The target was SdhE from Xanthomonadales, an assembly factor that helps attach FAD to succinate dehydrogenase. The site comprised helical surfaces bearing both charged and hydrophobic side chains, together with an adjoining acidic loop.

Target sequence: MSNTPLARLRWRCRRGTKELDALYGWWLENRYPDADADTQQAFEELLDVQDPDLWDWTIGRGEAPRADWRAIIDVIRAQHRL

Starting binder, a nanobody of 124 residues: QVQLVESGGGLVQAGGSLRLSCAASGRTDSLKVMGWFRQAPGKEREFVAAIDWSSGYTYYADSVKGRFTISRDNAKNTVYLQMNSLKPEDTAVYYCAAARRYSSYSNPSSYDYWGQGTQVTVSS

Numbering runs sequentially along each chain and follows no antibody scheme. Mutated residues always belong to the binder, and the residues they touch to the target. All structures were computed, so every effect on binding is a prediction rather than a measurement. Each step was made from, and compared with, the best design so far, called the incumbent.

The first step changed serine 104 to glycine in CDR3, where the serine had grazed the target's Thr39, Ala67, Asp68 and Ala71. The variant scored below the starting design and had no reliable pose. Such light contacts explain little, although glycine may have loosened the loop.

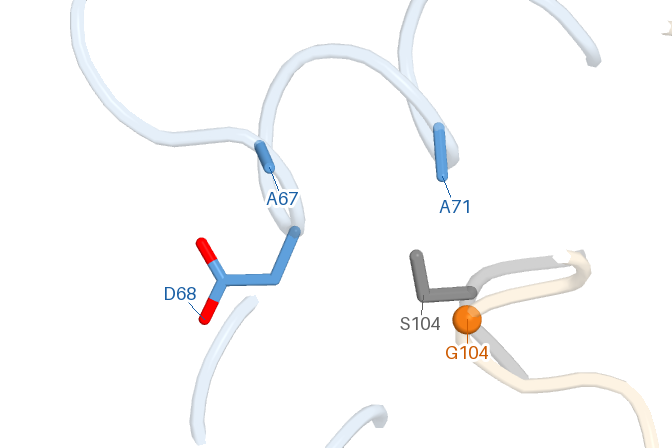
Serine 104 to glycine beside Ala67, Asp68 and Ala71, with the old side chain gray, the new residue orange and target residues blue. The close-ups each come from a single predicted structure, whose polar contacts are dashed; only those that persist from model to model count as bonds in the text.

The second step combined tyrosine 102 to serine with tyrosine 105 to glycine. Tyr102 had rested against Arg31, Asp34 and Ala35, forming backbone-to-backbone hydrogen bonds with Asp34 and Asp36, while Tyr105 lay against Ala71 and Asp74 and hydrogen-bonded to the latter. The modelled interaction got weaker, and the binder could not be placed with confidence. Removing two rings probably cost packing surface.

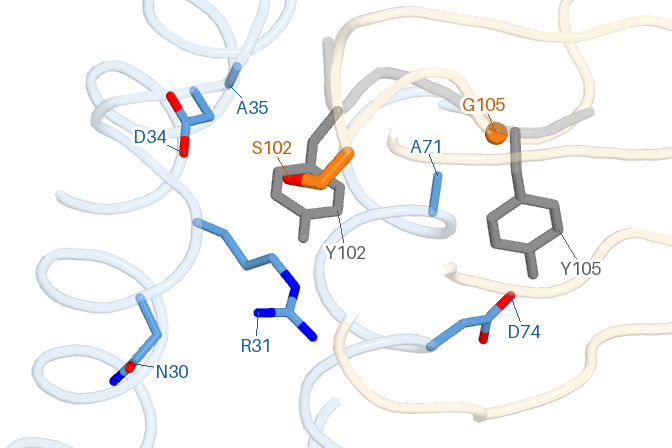
Tyrosine 102 to serine and tyrosine 105 to glycine, overlaid on the earlier pose near target Arg31, Asp34, Ala71 and Asp74.

In CDR2, serine 55 to phenylalanine was paired with tyrosine 57 to lysine. Ser55 had brushed Arg31, and Tyr57 had covered Ala78 and Gln79. This design scored below the incumbent, with no dependable pose. Phenylalanine may have been too bulky, or lysine a poor substitute for a flat ring against the helix.

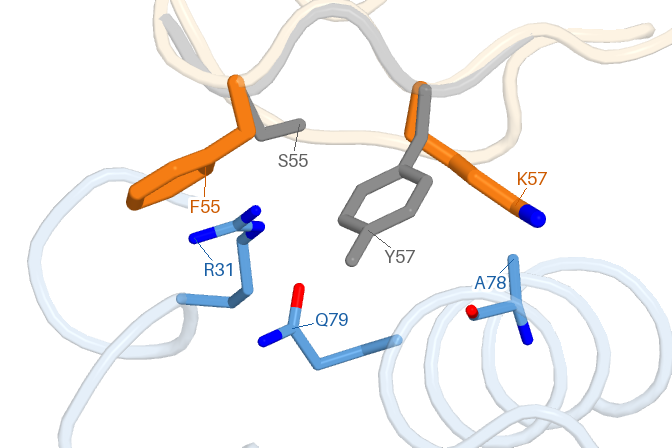
Serine 55 to phenylalanine and tyrosine 57 to lysine, overlaid on the earlier pose near target Arg31, Ala78 and Gln79.

The fourth step changed aspartate 52 to asparagine and tyrosine 102 to leucine. Asp52 had formed a salt bridge with Arg31, which Tyr102 also contacted alongside the acidic loop. The modelled interaction weakened, leaving the new contacts uncertain. Loss of either the charge or the ring could have been responsible.

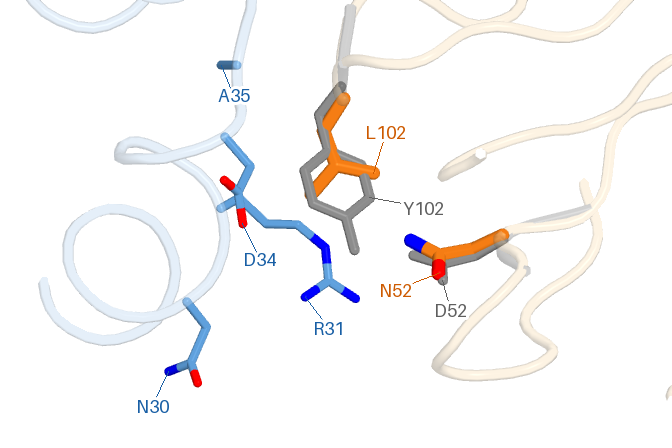
Aspartate 52 to asparagine and tyrosine 102 to leucine, overlaid on the earlier pose near target Arg31, Asp34 and Ala35.

Next came serine 55 to valine with serine 103 to asparagine. Both serines had made only glancing contact, Ser55 with Arg31 and Ser103 with Asp36 and Thr39. The variant scored far above the starting design and became the incumbent, carrying both mutations forward. Val55 nestled against Trp26 and Val75, whereas Asn103 remained as peripheral as the serine.

Elsewhere in the binder, Ser54 gained a hydrogen bond to Arg31, and Tyr57 left Gln79 to lie against Asp74 and hydrogen-bond with it. Lys32 lost its salt bridge to Asp34, and Tyr59 its contact with Val75. A compact hydrophobic side chain meeting a hydrophobic patch was the likeliest explanation for the gain, although neither mutation was tested alone.

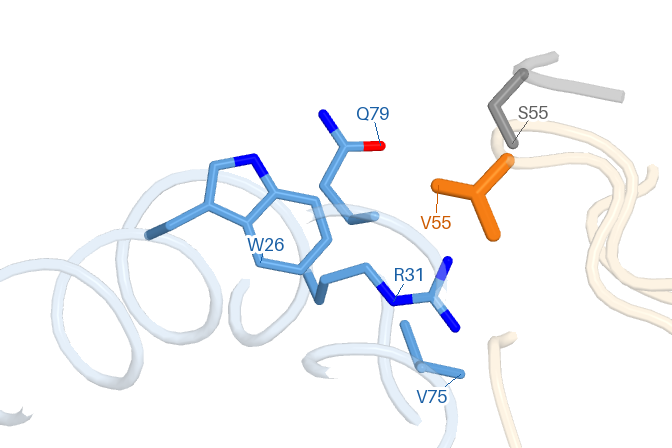
Serine 55 to valine among target Trp26, Arg31, Val75 and Gln79.

The sixth step changed valine 55 to serine and arginine 101 to leucine. Val55 had touched Trp26 and Val75, while Arg101 had stretched along Asp34, Ala35 and Asp36 and hydrogen-bonded to the backbone of Pro33. The modelled interaction became much weaker, and no convincing pose emerged. Serine presumably gave up hydrophobic packing, and leucine a charge suited to the acidic loop, but their shares could not be separated.

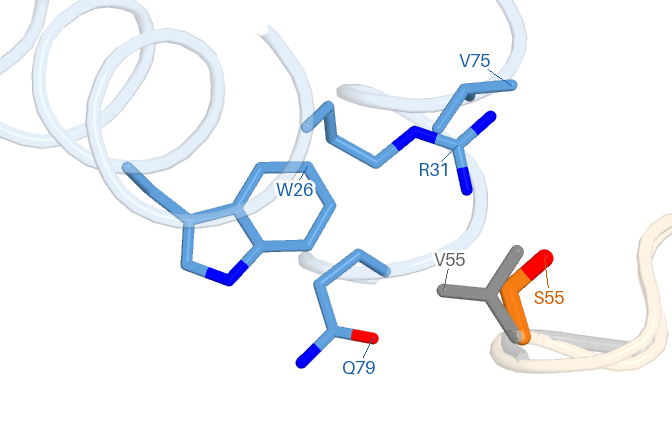
Valine 55 to serine, overlaid on the earlier pose near target Trp26, Arg31, Val75 and Gln79.

Aspartate 52 to glycine then altered only the salt-bridge partner of the target's Arg31. The design scored far below the incumbent and could not be positioned reliably. This suggested that the charge pair mattered, though added backbone flexibility may have contributed.

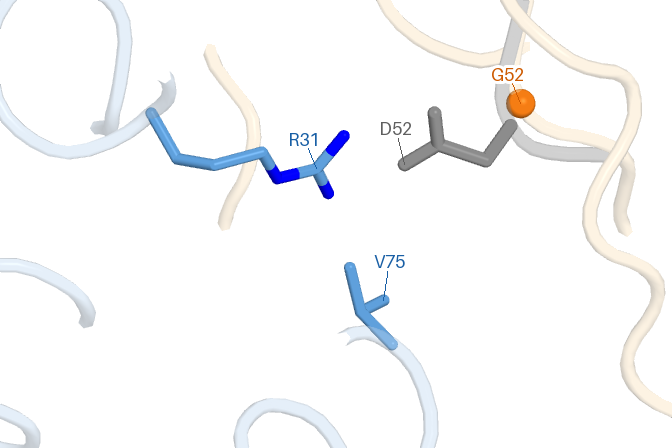
Aspartate 52 to glycine, overlaid on the earlier pose near target Arg31 and Val75.

The eighth step changed tyrosine 57 to tryptophan. The tyrosine had lain across Asp74, Val75 and Ala78, with a hydrogen bond to Asp74. The modelled interaction got far weaker, and the pose was uncertain. The larger indole, which lacks the hydroxyl, may not have fitted the same stretch of helix.

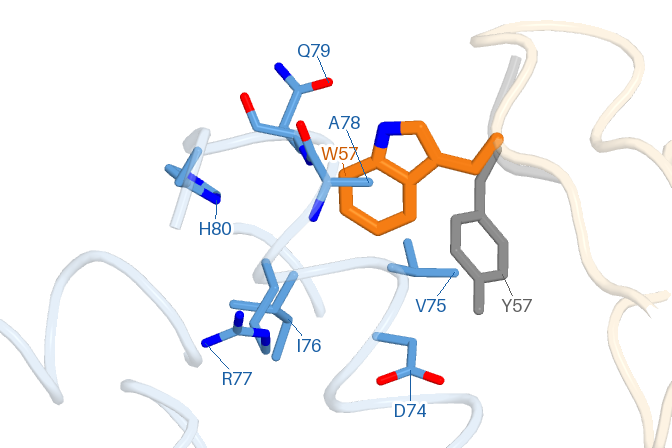
Tyrosine 57 to tryptophan, overlaid on the earlier pose along target Asp74 through His80.

Serine 104 to arginine followed, at a position that in the incumbent rested on Asp68. The variant scored far below the incumbent. It adopted a different pose, in which Arg104 contacted Asn30, Pro33 and Asp34, making a backbone-to-backbone hydrogen bond with Asn30 and a salt bridge with Asp34. The long side chain probably did not fit the original arrangement, and its new contacts apparently failed to compensate.

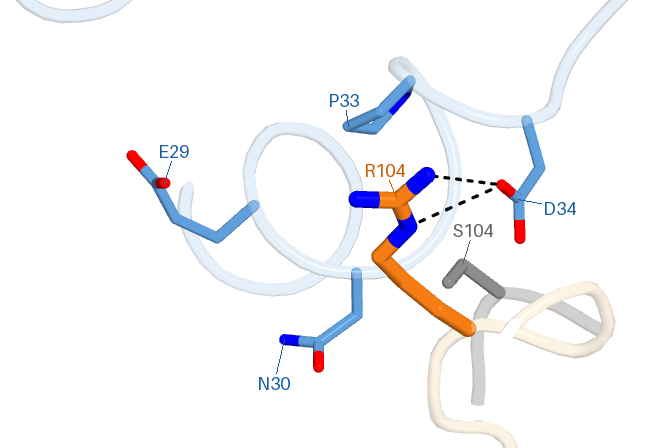
Serine 104 to arginine near target Glu29, Asn30, Pro33 and Asp34, with the old binder overlaid on the new pose.

The tenth step joined arginine 101 to tyrosine with asparagine 103 to threonine. Arg101 had followed the target loop from Pro33 to Asp36, and Asn103 had skimmed Asp36 and Thr39. A much weaker modelled interaction resulted, without a trustworthy pose. Losing the arginine's charge and hydrogen bond was a plausible cause, though threonine could also have played a part.

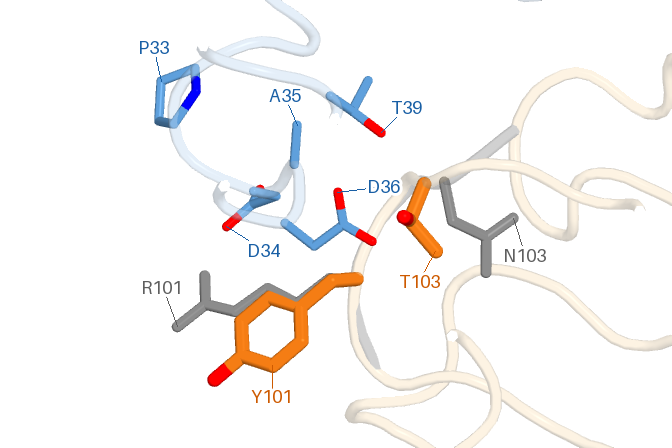
Arginine 101 to tyrosine and asparagine 103 to threonine, overlaid on the earlier pose near target Pro33 through Asp36 and Thr39.

Asparagine 103 to aspartate was tried alone, again at the light contact with Asp36 and Thr39. It scored far below the incumbent, and its contacts could not be established. Because the two side chains are nearly the same shape, the likely cause was a new negative charge near the target's Asp36 and Asp38.

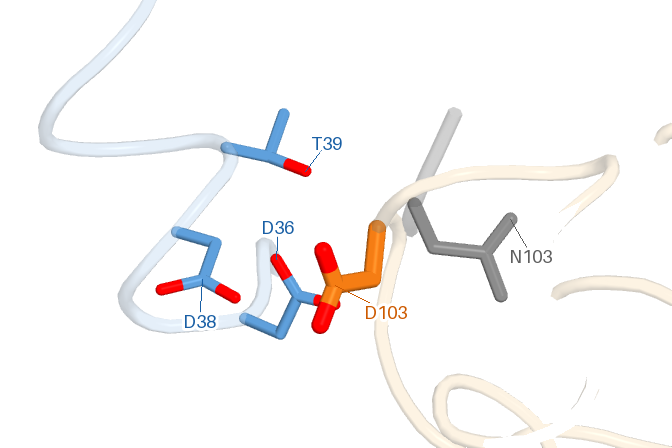
Asparagine 103 to aspartate, overlaid on the earlier pose near target Asp36, Asp38 and Thr39.

The twelfth step changed tyrosine 102 to lysine, replacing the ring that lay against Arg31, Asp34 and Ala35. The modelled interaction weakened greatly, with no reliable placement. Although lysine might seem suited to an acidic loop, it probably could not reproduce the ring's packing and may have been repelled by Arg31.

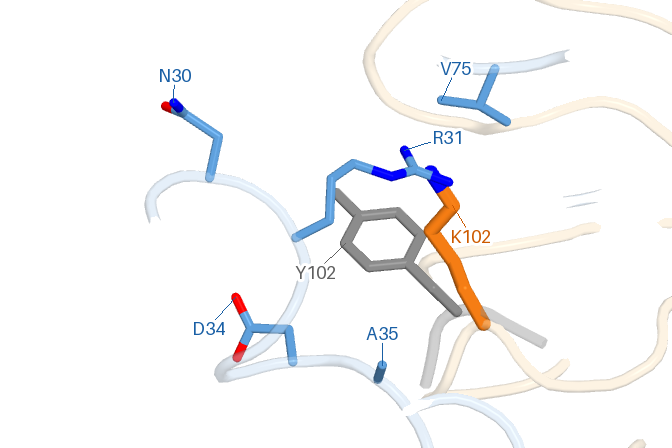
Tyrosine 102 to lysine, overlaid on the earlier pose near target Arg31, Asp34 and Ala35.

Tyrosine 102 to phenylalanine was then combined with tyrosine 105 to valine. Tyr102 had engaged Arg31 and the acidic loop, while Tyr105 by now sat against Ala71 and Val75. The pair scored far below the incumbent. Phe102 kept the packing and both backbone hydrogen bonds, but Val105 made no consistent contact, and the binder's Tyr57 lost its hydrogen bond to Asp74. This pointed to valine being too short to reach the helix, without excluding a role for the Tyr102 hydroxyl.

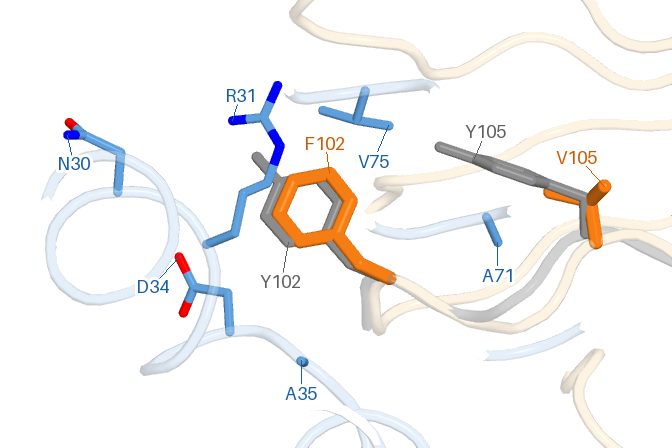
Tyrosine 102 to phenylalanine and tyrosine 105 to valine near target Arg31, Asp34, Ala35, Ala71 and Val75.

In CDR1, lysine 32 to arginine changed a residue that had leaned on Asp34. The modelled interaction became far weaker, and no clear pose was found. Since the charge was preserved, the broader guanidinium group may have been at fault, but the contacts did not explain so large an effect.

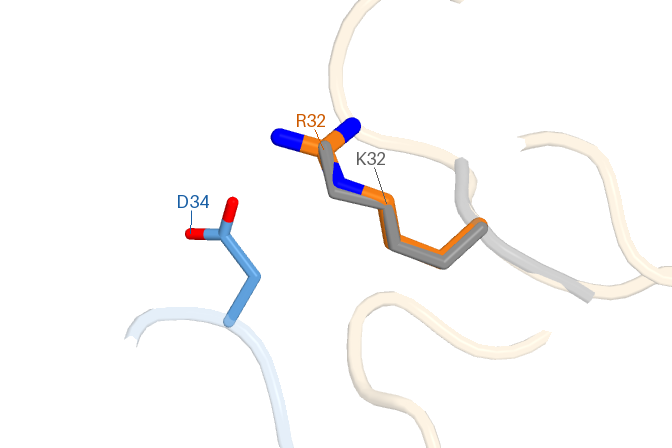
Lysine 32 to arginine, overlaid on the earlier pose beside target Asp34.

The fifteenth step changed tyrosine 59 to tryptophan, at a CDR2 position with no persistent target contact in the incumbent. The variant scored above the incumbent and replaced it. Trp59 lay against Asp74 and Val75 and hydrogen-bonded to Asp74, while the binder's Tyr57 gave up its own bond to that residue. The indole probably spanned a gap that tyrosine left open, supplying both nonpolar surface and a hydrogen-bond donor.

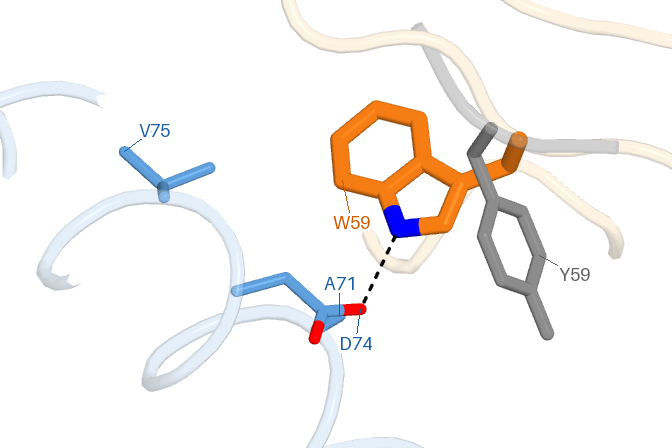
Tyrosine 59 to tryptophan beside target Ala71, Asp74 and Val75.

With Trp59 retained, lysine 32 to histidine was paired with tyrosine 105 to valine. Lys32 had contacted Asp34, and Tyr105 had contacted Ala71. The design scored far below the incumbent and lacked a dependable pose. The shorter, largely neutral histidine may have suited Asp34 poorly, and valine may again have fallen short of the helix.

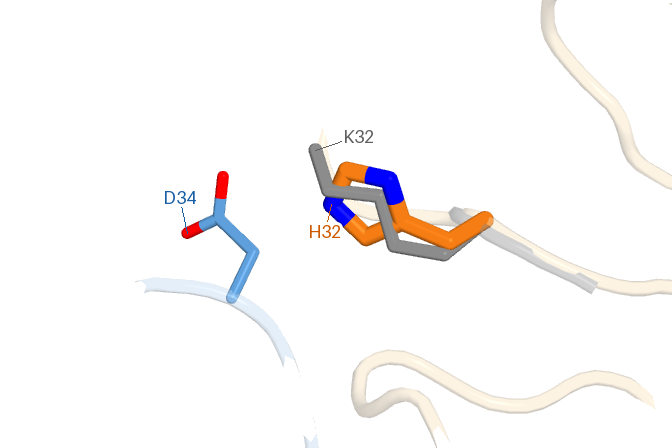
Lysine 32 to histidine, overlaid on the earlier pose beside target Asp34.

The seventeenth step changed aspartate 52 to glutamate and tyrosine 105 to alanine, the respective partners of the target's Arg31 and Ala71. The modelled interaction got much weaker, and the placement was uncertain. Glutamate kept the charge but may have been too long for the salt bridge, while loss of the ring could equally have explained the result.

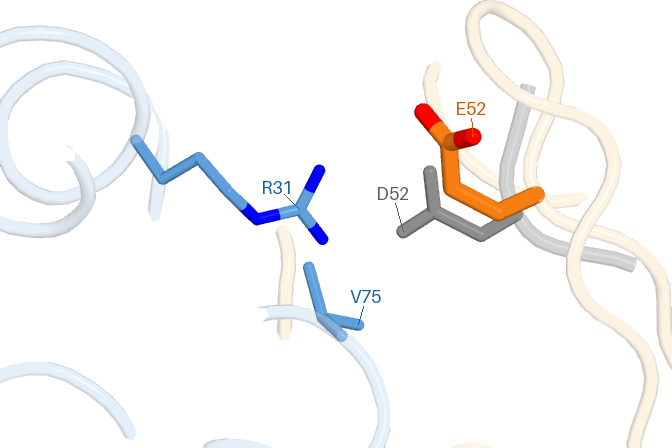
Aspartate 52 to glutamate, overlaid on the earlier pose near target Arg31 and Val75.

The best design overall came from the fifteenth step and carried serine 55 to valine, tyrosine 59 to tryptophan and serine 103 to asparagine. It scored far above the start and had a confidently predicted interface, in which Val55 now rested against Val75 and Gln79.

Its sequence was: QVQLVESGGGLVQAGGSLRLSCAASGRTDSLKVMGWFRQAPGKEREFVAAIDWSVGYTWYADSVKGRFTISRDNAKNTVYLQMNSLKPEDTAVYYCAAARRYNSYSNPSSYDYWGQGTQVTVSS

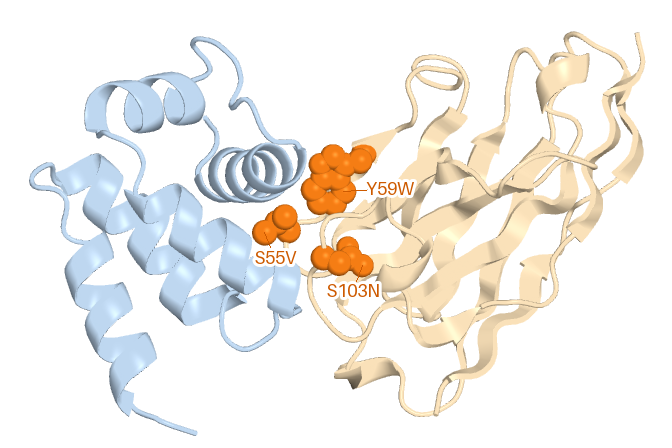
The whole final complex, with the target pale blue, the binder pale orange and side chains that differ from the start as orange spheres.

Taken together, the predictions favored a binder that engaged two neighbouring surfaces. At the target's Arg31 and acidic loop, they favored a short carboxylate at binder position 52, a hydrogen-bonding serine at 54, lysine at 32, arginine at 101, and an aromatic ring at 102 whose backbone paired with the loop. Along the target helix from Ala71 to Gln79, they favored a compact hydrophobic residue at binder position 55, tyrosines at 57 and 105, and tryptophan at 59. The preferences at 55, 101 and 105 were less certain, resting on contacts and paired mutations.

The predictions disfavored glycine at binder position 52, negative charge at 103, glycine or arginine at 104, and replacement of the contacting tyrosines with nonaromatic residues. Even conservative enlargement was disfavored at 32 and 57, which already touched the target, whereas a larger ring was favored at 59, where contact had been lacking.